# Design review: a nanobody against a Phenylobacterium GFA family protein

The target, a GFA family protein from Phenylobacterium sp.: MKKTYHGSCHCQAVAFEVDLDLQAGTSKCDCSFCTKNRYWKAFAQAKDVRVLQGQDQLTDYQWGPKHLHLWFCKHCGARPYGTGELEELGGAFYAINLACLDDLAPEEWVAAPVFVMDGRHGEYEREADVRGHL

The starting nanobody (VHH): DVQLVESGGGLVQPGGSLRLSCAASGDSIKRYSMGWYRQAPGKQRELVATITTRGSTNYADSVKGRFTISRDNAKNTVYLQMNSLRPEDTAVYYCNAYKAFAFLVIENYWGQGTLVTVSS

Structure prediction before any mutation:
Amino acid sequence: MKKTYHGSCHCQAVAFEVDLDLQAGTSKCDCSFCTKNRYWKAFAQAKDVRVLQGQDQLTDYQWGPKHLHLWFCKHCGARPYGTGELEELGGAFYAINLACLDDLAPEEWVAAPVFVMDGRHGEYEREADVRGHL
Amino acid sequence: DVQLVESGGGLVQPGGSLRLSCAASGDSIKRYSMGWYRQAPGKQRELVATITTRGSTNYADSVKGRFTISRDNAKNTVYLQMNSLRPEDTAVYYCNAYKAFAFLVIENYWGQGTLVTVSS
């Protein structure tokens, strides 16, 4: 069942709401981006996300095939979410950084299923063999 | 949407074997990575085994050499053969189907689980 979470960057310039069911699953990845940024995330369709303020305070980072906008706050550096668009995903979507959800209880977070993807080898449909450092 | 129903769980003595089945409906499993995860009381759900759309497998260290995942796309079914069972394998076993886009899980389906108890 989806629940509404409230998220922000560290300095509060960026604020949003998102409807997520964390029991459906979350992900980590051992690719260089997720490793450097400690990016534990959940997928949301745009209809489930409401950006309340500060989209104009975010800086866009893209690399590789540039399918995703990996936003970060230009003031504090926090990464509240990324965005992308694909027709087969229902259009616009978000990669929500769980660390930026202010009302996500630690117990709730650790209970959520996590898929740890083998992004080091570009095999996102496969789980990473070594994961304890992520 | 995919619906997953596990079967084959039960009570078994240490050293015994069980075969779990996961029957899928609503879509063909050929489009999904499939997996088995397990959750013991009071613990997080953990990876047991996965098999990609092309048949590549991945196993948790604790089950390597004892468990084998396989898929039969024609029967829309995934299997977990569990040999040399130990008491620490006691858990609810969940079937999973998922699809990724880059580092995101964009489709994700779980079965209701089947209980495996390993006890002397």
């Amino acid at each position: 069942m989806k629940k509404t979470y409230h998220g922000s960057c560290h300095c509060q310039a960026v604020a949003f709401e998102v409807d997520l069911d964390l029991q459906a699953g979350t992900s980590k990845c051992d690719c260089s981006f997720c490793t450097k940024n400690r990016y534990w995330k959940a997928f949301a369709q745009a209809k489930d996300v409401r950006v309340l303020q500060g989209q104009d305070q975010l800086t866009d980072y893209q690399w590789g095939p540039k399918h995703l906008h990996l936003w970060f706050c230009k003031h504090c550096g926090a990464r509240p979410y990324g965005t992308g668009e694909l027709e087969e995903l229902g259009g616009a979507f978000y990669a929500i950084n769980l660390a930026c959800l202010d009302d996500l209880a630690p117990e709730e977070w650790v209970a959520a299923p996590v898929f740890v993807m083998d992004g080091r080898h570009g095999e996102y449909e496969r789980e990473a063999d070594v994961r304890g450092h992520l | 949407d995919v619906q997953l129903v596990e079967s084959g769980g039960g009570l078994v003595q240490p050293g015994g074997s069980l075969r779990l089945s996961c029957a899928a409906s609503g879509d063909s499993i050929k489009r999904y990575s499939m997996g088995w995860y397990r959750q013991a009381p009071g613990k997080q759900r953990e990876l047991v085994a996965t098999i990609t759309t092309r048949g590549s497998t991945n196993y948790a260290d604790s089950v390597k050499g004892r468990f084998t995942i396989s898929r039969d796309n024609a029967k829309n079914t995934v299997y977990l053969q569990m040999n040399s069972l130990r008491p620490e394998d006691t858990a609810v076993y969940y079937c999973n189907a998922y699809k990724a886009f880059a580092f995101l899980v964009i489709e994700n389906y779980w079965g209701q689980g089947t209980l495996v108890t390993v006890s002397s």

## The site

Residues are numbered sequentially along each chain, not by an antibody scheme. In the starting model, the binder's CDR3 lay across a largely hydrophobic target surface that included Phe33, Tyr39, Phe43, Leu68, Leu89 and Phe93. CDR3 and framework residues gathered around target Phe115, while CDR2 met a charged target loop carrying Glu125, Arg126 and Glu127.

All structures were computer models, and the effects on binding were predicted from them rather than measured. Each mutant was built on the running best, initially the starting design, and compared with it.

## CDR3 and the flanking charged loop

The first mutant combined N58Y in CDR2 with Y98D in CDR3. Asn58 had touched target Arg126 and Glu127, hydrogen-bonding to the latter's backbone. Tyr98 had rested against target Phe115 and Glu125 and bonded to the Glu125 backbone. The pair was predicted to be severely damaging. No reliable binding pose emerged. Replacing an aromatic ring with a carboxylate near Glu125 may have been responsible, but this mutant could not separate the two changes.

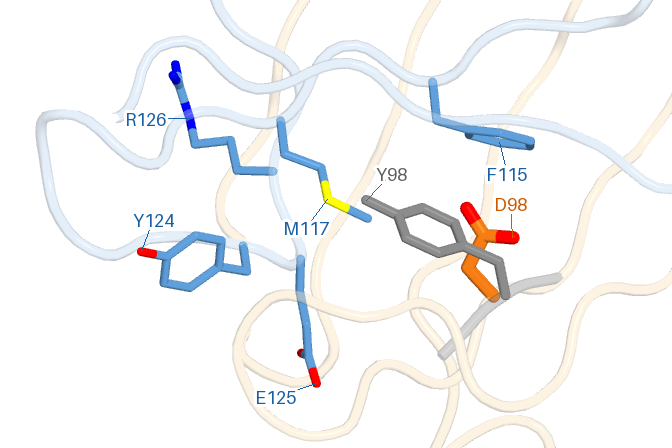
Y98D overlaid on the earlier pose, with the old side chain gray, the new one orange, and target residues including Phe115 and Glu125 blue. These views use one predicted model apiece and draw its polar contacts as dashes; some don't hold up in repeat predictions, and the text doesn't count them.

A102I and L104P were made together in CDR3. Ala102 had only grazed target Met117 and Tyr124, whereas Leu104 had nestled among target Lys41, Phe43, Phe93 and Ala95. The prediction was that this was highly damaging. The binder could not be placed with confidence. Proline restricts the backbone and may have distorted the loop, although the bulkier isoleucine could also have contributed.

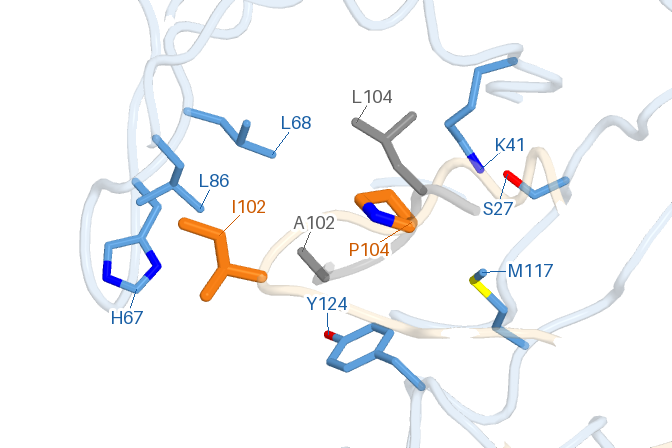
L104P and A102I overlaid on the earlier pose, near target Lys41, His67, Met117 and Tyr124.

F101Y added a hydroxyl to a CDR3 ring that had contacted target His67, Leu86 and Phe93. It was predicted to be tolerated, with no gain, and was not kept. The tyrosine hydrogen-bonded to His67 and lay against target Leu86, Leu89 and Phe93. The new bond perhaps only repaid the cost of taking the hydroxyl out of water.

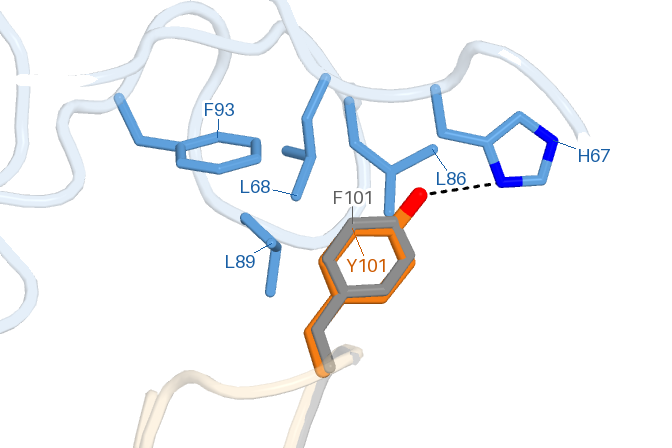
F101Y beside target His67, Leu86, Leu89 and Phe93.

Y98G with F101L replaced two CDR3 rings, the first on target Phe115 and Glu125, the second on His67, Leu86 and Phe93. This combination was predicted to be very damaging. Neither new residue held a stable contact, binder Ala100 lost target Tyr124, and binder Phe103 lost target Phe33 and Leu70. These wider losses suggested that one or both rings helped position the whole loop.

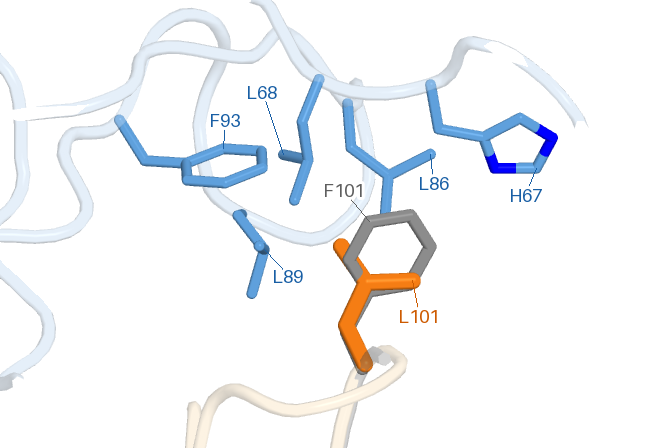
F101L with target His67, Leu86, Leu89 and Phe93.

I106L moved the branch point of a CDR3 side chain that sat against target Phe43 and Leu89. Conservative as it looked, the change was predicted to be damaging. Leucine kept both partners, although framework Trp110 lost target Pro113. A subtle shift in fit was possible, but the local contacts did not explain the result.

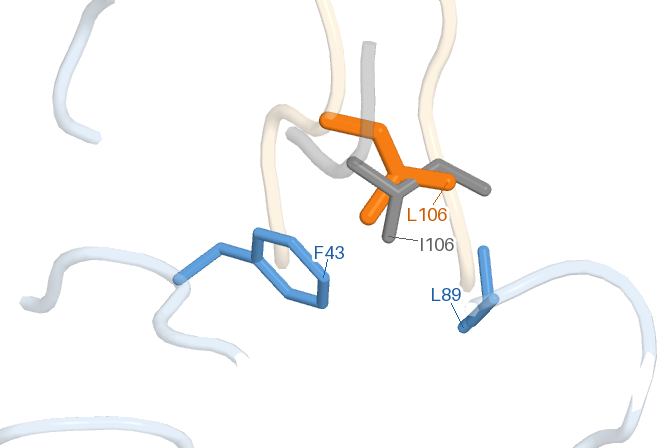
I106L against target Phe43 and Leu89.

## Around target Glu125 and Arg126

S56D put a negative charge in CDR2, where serine had brushed target Arg126. The predicted effect was neutral, and the running best stood. Aspartate also made only glancing contact with the arginine, so the opposite charges apparently formed no useful salt bridge.

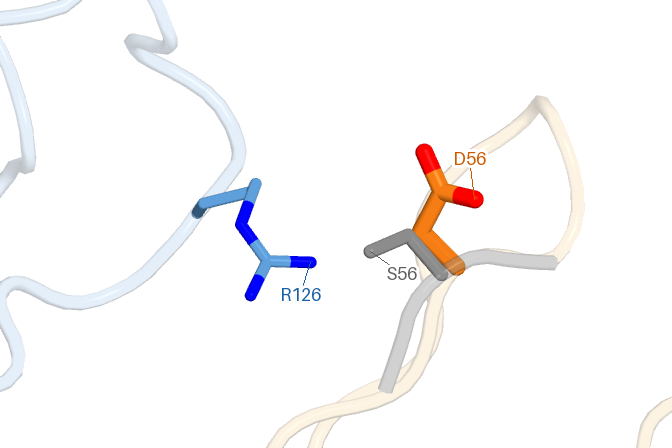
S56D near target Arg126.

S56W, at the same peripheral position, was paired with Y98D, which again removed the ring from target Phe115 and Glu125. The mutant was predicted to be severely damaging. Modelling gave no dependable pose. Its shared change with the first mutant pointed toward Y98D as the cause, though the tryptophan was not tested alone.

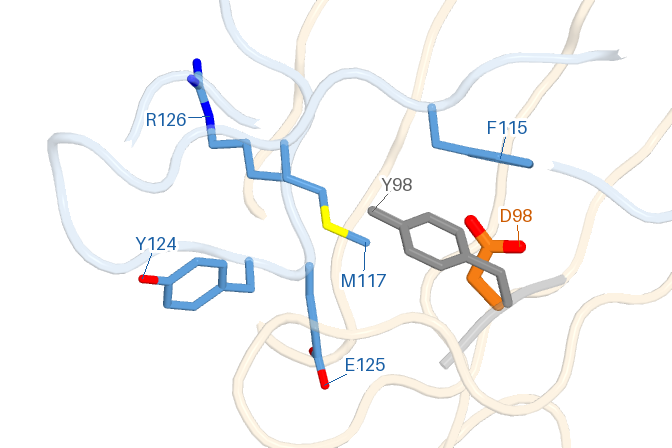
Y98D superimposed on the earlier pose, with target Phe115, Tyr124, Glu125 and Arg126.

In CDR1, S33T added a methyl group to a serine that scarcely reached target Glu125. Predicted to be tolerated but no better, it was not carried forward. Threonine did hydrogen-bond to Glu125, but competition from water may have left that bond worth little.

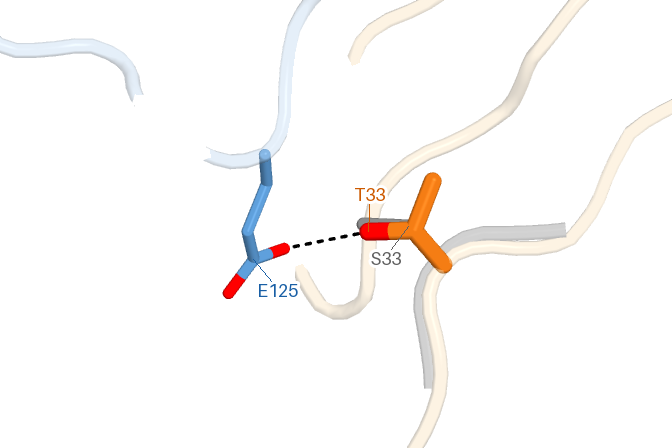
S33T next to target Glu125.

## CDR3 between target His67 and Phe115

A102E and V105I came as a pair. Ala102 had made marginal contact with target Met117 and Tyr124, and Val105 had leaned on target Phe115. Together they were predicted to be advantageous, and this mutant became the running best. Glu102 lay against target His67 and hydrogen-bonded to it, while Ile105 covered both Phe115 and Met117. Elsewhere, the backbone of binder Phe103 gained a bond to target Lys41 and binder Trp110 packed against target Ala24, though binder Leu104 lost target Phe43. Both longer side chains engaged additional surface, so either or both could have supplied the benefit.

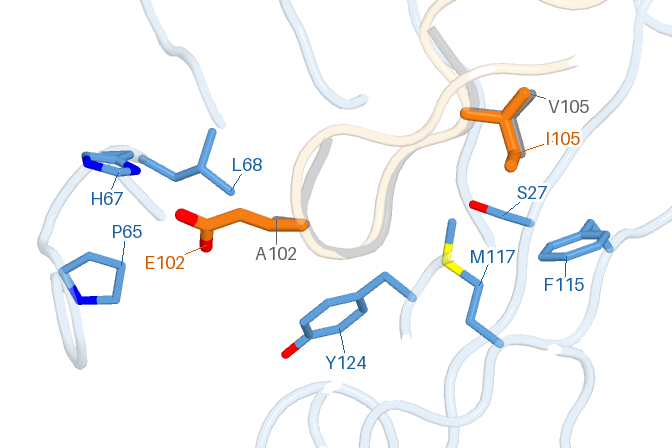
V105I and A102E among target residues including His67, Phe115 and Met117.

On that background, L104V shortened a side chain touching target Lys41, Phe93 and Ala95. The change was predicted to be tolerated without improvement, so leucine stayed. Valine contacted target Phe43 and Ala95, and its neighbours adjusted: binder Tyr98 gained a bond to the backbone of target Tyr124, while binder Phe103 lost its backbone bond to target Ser27. Gains and losses seemed to balance, with valine preserving hydrophobic character without proline's backbone constraint.

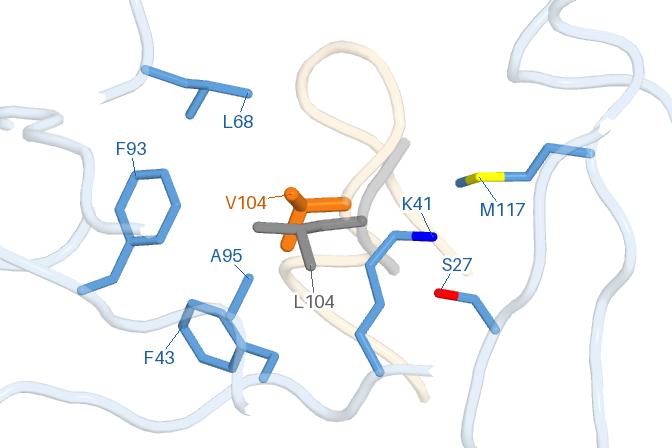
L104V facing target Lys41, Phe43, Phe93 and Ala95.

The next mutant carried A100V and I105L. Ala100 had touched target Tyr124, and Ile105 had spanned target Phe115 and Met117. The pair came out neutral in the prediction and was set aside. Val100 reached target Met117, Tyr124 and Glu125, but Leu105 traded its former partners for target Gly25, and binder Trp110 lost its hold on target Ala24. Added packing at position 100 may have offset the losses.

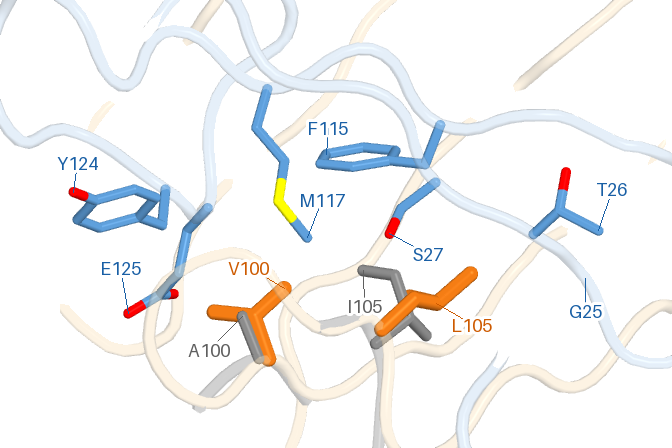
I105L and A100V with target Gly25, Phe115, Met117, Tyr124 and Glu125.

## CDR2 and the loop around target Glu127

N58Y was then made alone, replacing the asparagine that had touched target Arg126 and Glu127 and bonded to the Glu127 backbone. It was predicted to be advantageous and joined Glu102 and Ile105 in the running best. Tyr58 lay against Glu127 and target Arg131, hydrogen-bonding to the arginine. Binder Ala100 gained packing and a backbone bond with target Glu125, while some bonds disappeared, including that from framework Tyr37 to Glu127. The ring's longer reach along the charged loop probably outweighed those losses. This cast further suspicion on Y98D in the first mutant, although the backgrounds differed.

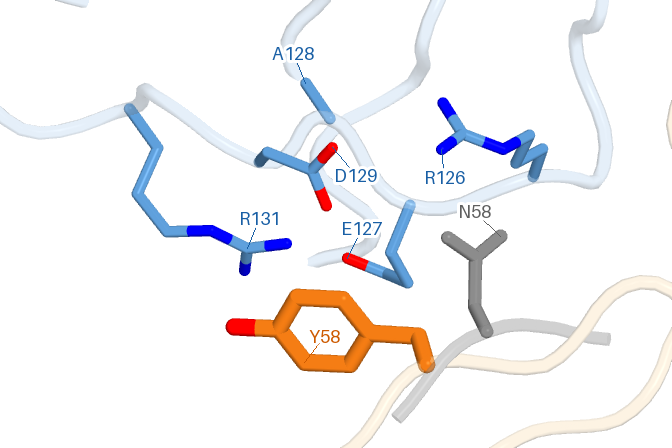
N58Y along target Arg126, Glu127 and Arg131.

Y58A cut that side chain, with its contacts to Glu127 and Arg131, back to a methyl group. The truncation was predicted to be damaging, and tyrosine was retained. Alanine touched target Arg126 and Glu127, and binder Tyr37 recovered its bond, but the Arg131 interaction was gone. That supported the idea that reaching Arg131 mattered.

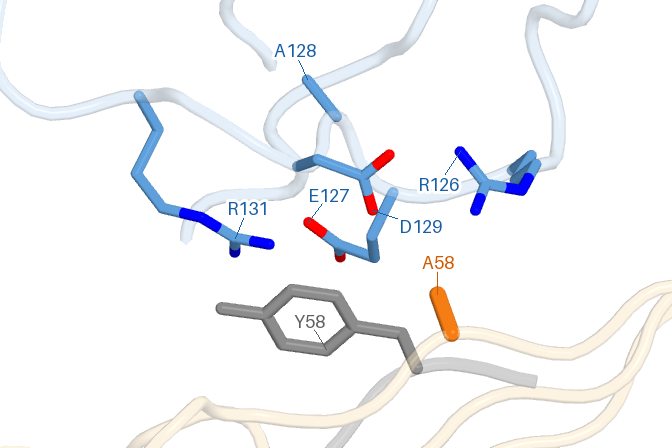
Y58A beside target Arg126, Glu127 and Arg131.

## The hydrophobic surface under CDR3

Y98A and I105F removed one ring and introduced another. Tyr98 had contacted target Phe115 and Glu125, and Ile105 had contacted Phe115 and Met117. The exchange was predicted to be heavily damaging. Ala98 had no lasting contact, Phe105 settled instead on target Phe43, Leu89 and Phe93, and binder Ala100 lost Glu125. Neither changed position now covered Phe115, a plausible cause. Every mutant lacking Tyr98 had fared very badly, although each also carried a second change.

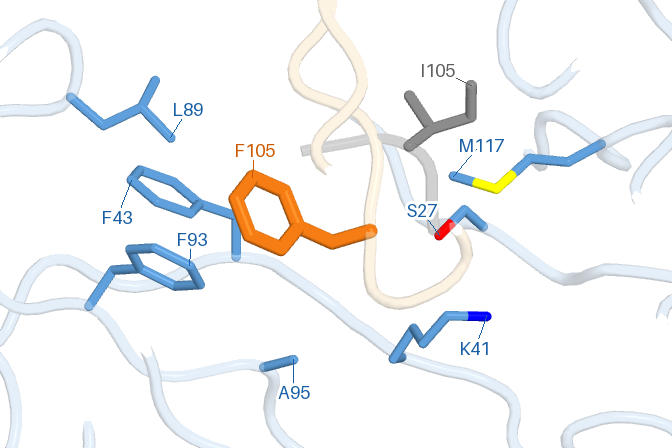
I105F near target Phe43, Leu89 and Phe93, with the old binder overlaid on the new pose.

F103W enlarged a ring surrounded by target Cys29, Phe33, Cys34, Tyr39, Lys41, Leu68, Leu70 and Tyr124, at a residue whose backbone bonded to target Ser27. On its own, this change was predicted to be severely damaging. Tryptophan kept those partners and added contact with target Ala95 and a backbone bond to Lys41. However, binder Ser33 and Ala100 each lost an interaction with target Glu125, and binder Asn108 lost target Phe115. The pocket may have accommodated the larger ring only by displacing the rest of the binder.

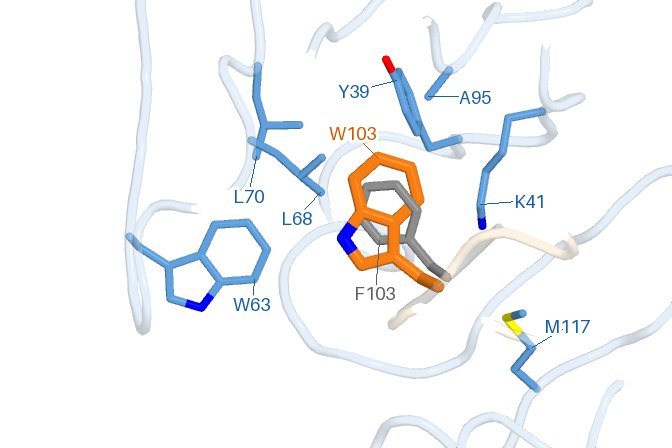
F103W among target Tyr39, Lys41, Trp63, Leu68, Leu70 and Ala95.

## The whole interface

The best design overall carried N58Y, A102E and V105I. Together these were predicted to be strongly advantageous over the start, and the interface was modelled with confidence.

Its sequence: DVQLVESGGGLVQPGGSLRLSCAASGDSIKRYSMGWYRQAPGKQRELVATITTRGSTYYADSVKGRFTISRDNAKNTVYLQMNSLRPEDTAVYYCNAYKAFEFLIIENYWGQGTLVTVSS

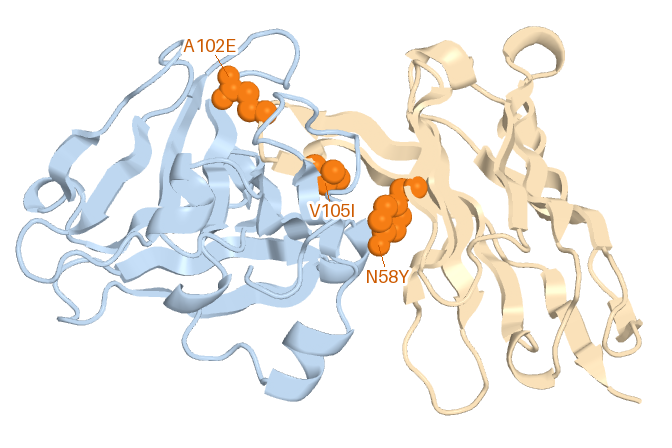
The final complex, with the target pale blue, the binder pale orange, and the side chains changed by N58Y, A102E and V105I as orange spheres.

The predictions favored a binder whose CDR3 matched the target's hydrophobic surface in shape: phenylalanine at 103 in the pocket, phenylalanine or tyrosine at 101, leucine or valine at 104, and isoleucine at 106. Tyr98, bridging target Phe115 and Glu125, appeared important to keep. They also favored Glu102 and Ile105 as a pair, reaching target His67 and Met117, and tyrosine at 58, reaching target Arg131. Small polar changes at binder positions 33 and 56 offered no predicted gain.

The predictions argued against tryptophan at 103, leucine at 106 and alanine at 58. On the weaker evidence of paired changes, they also argued against small or acidic residues at 98 and proline at 104. An extra hydrogen bond or a larger side chain was not enough in itself, and had to be weighed against what shifted elsewhere in the interface.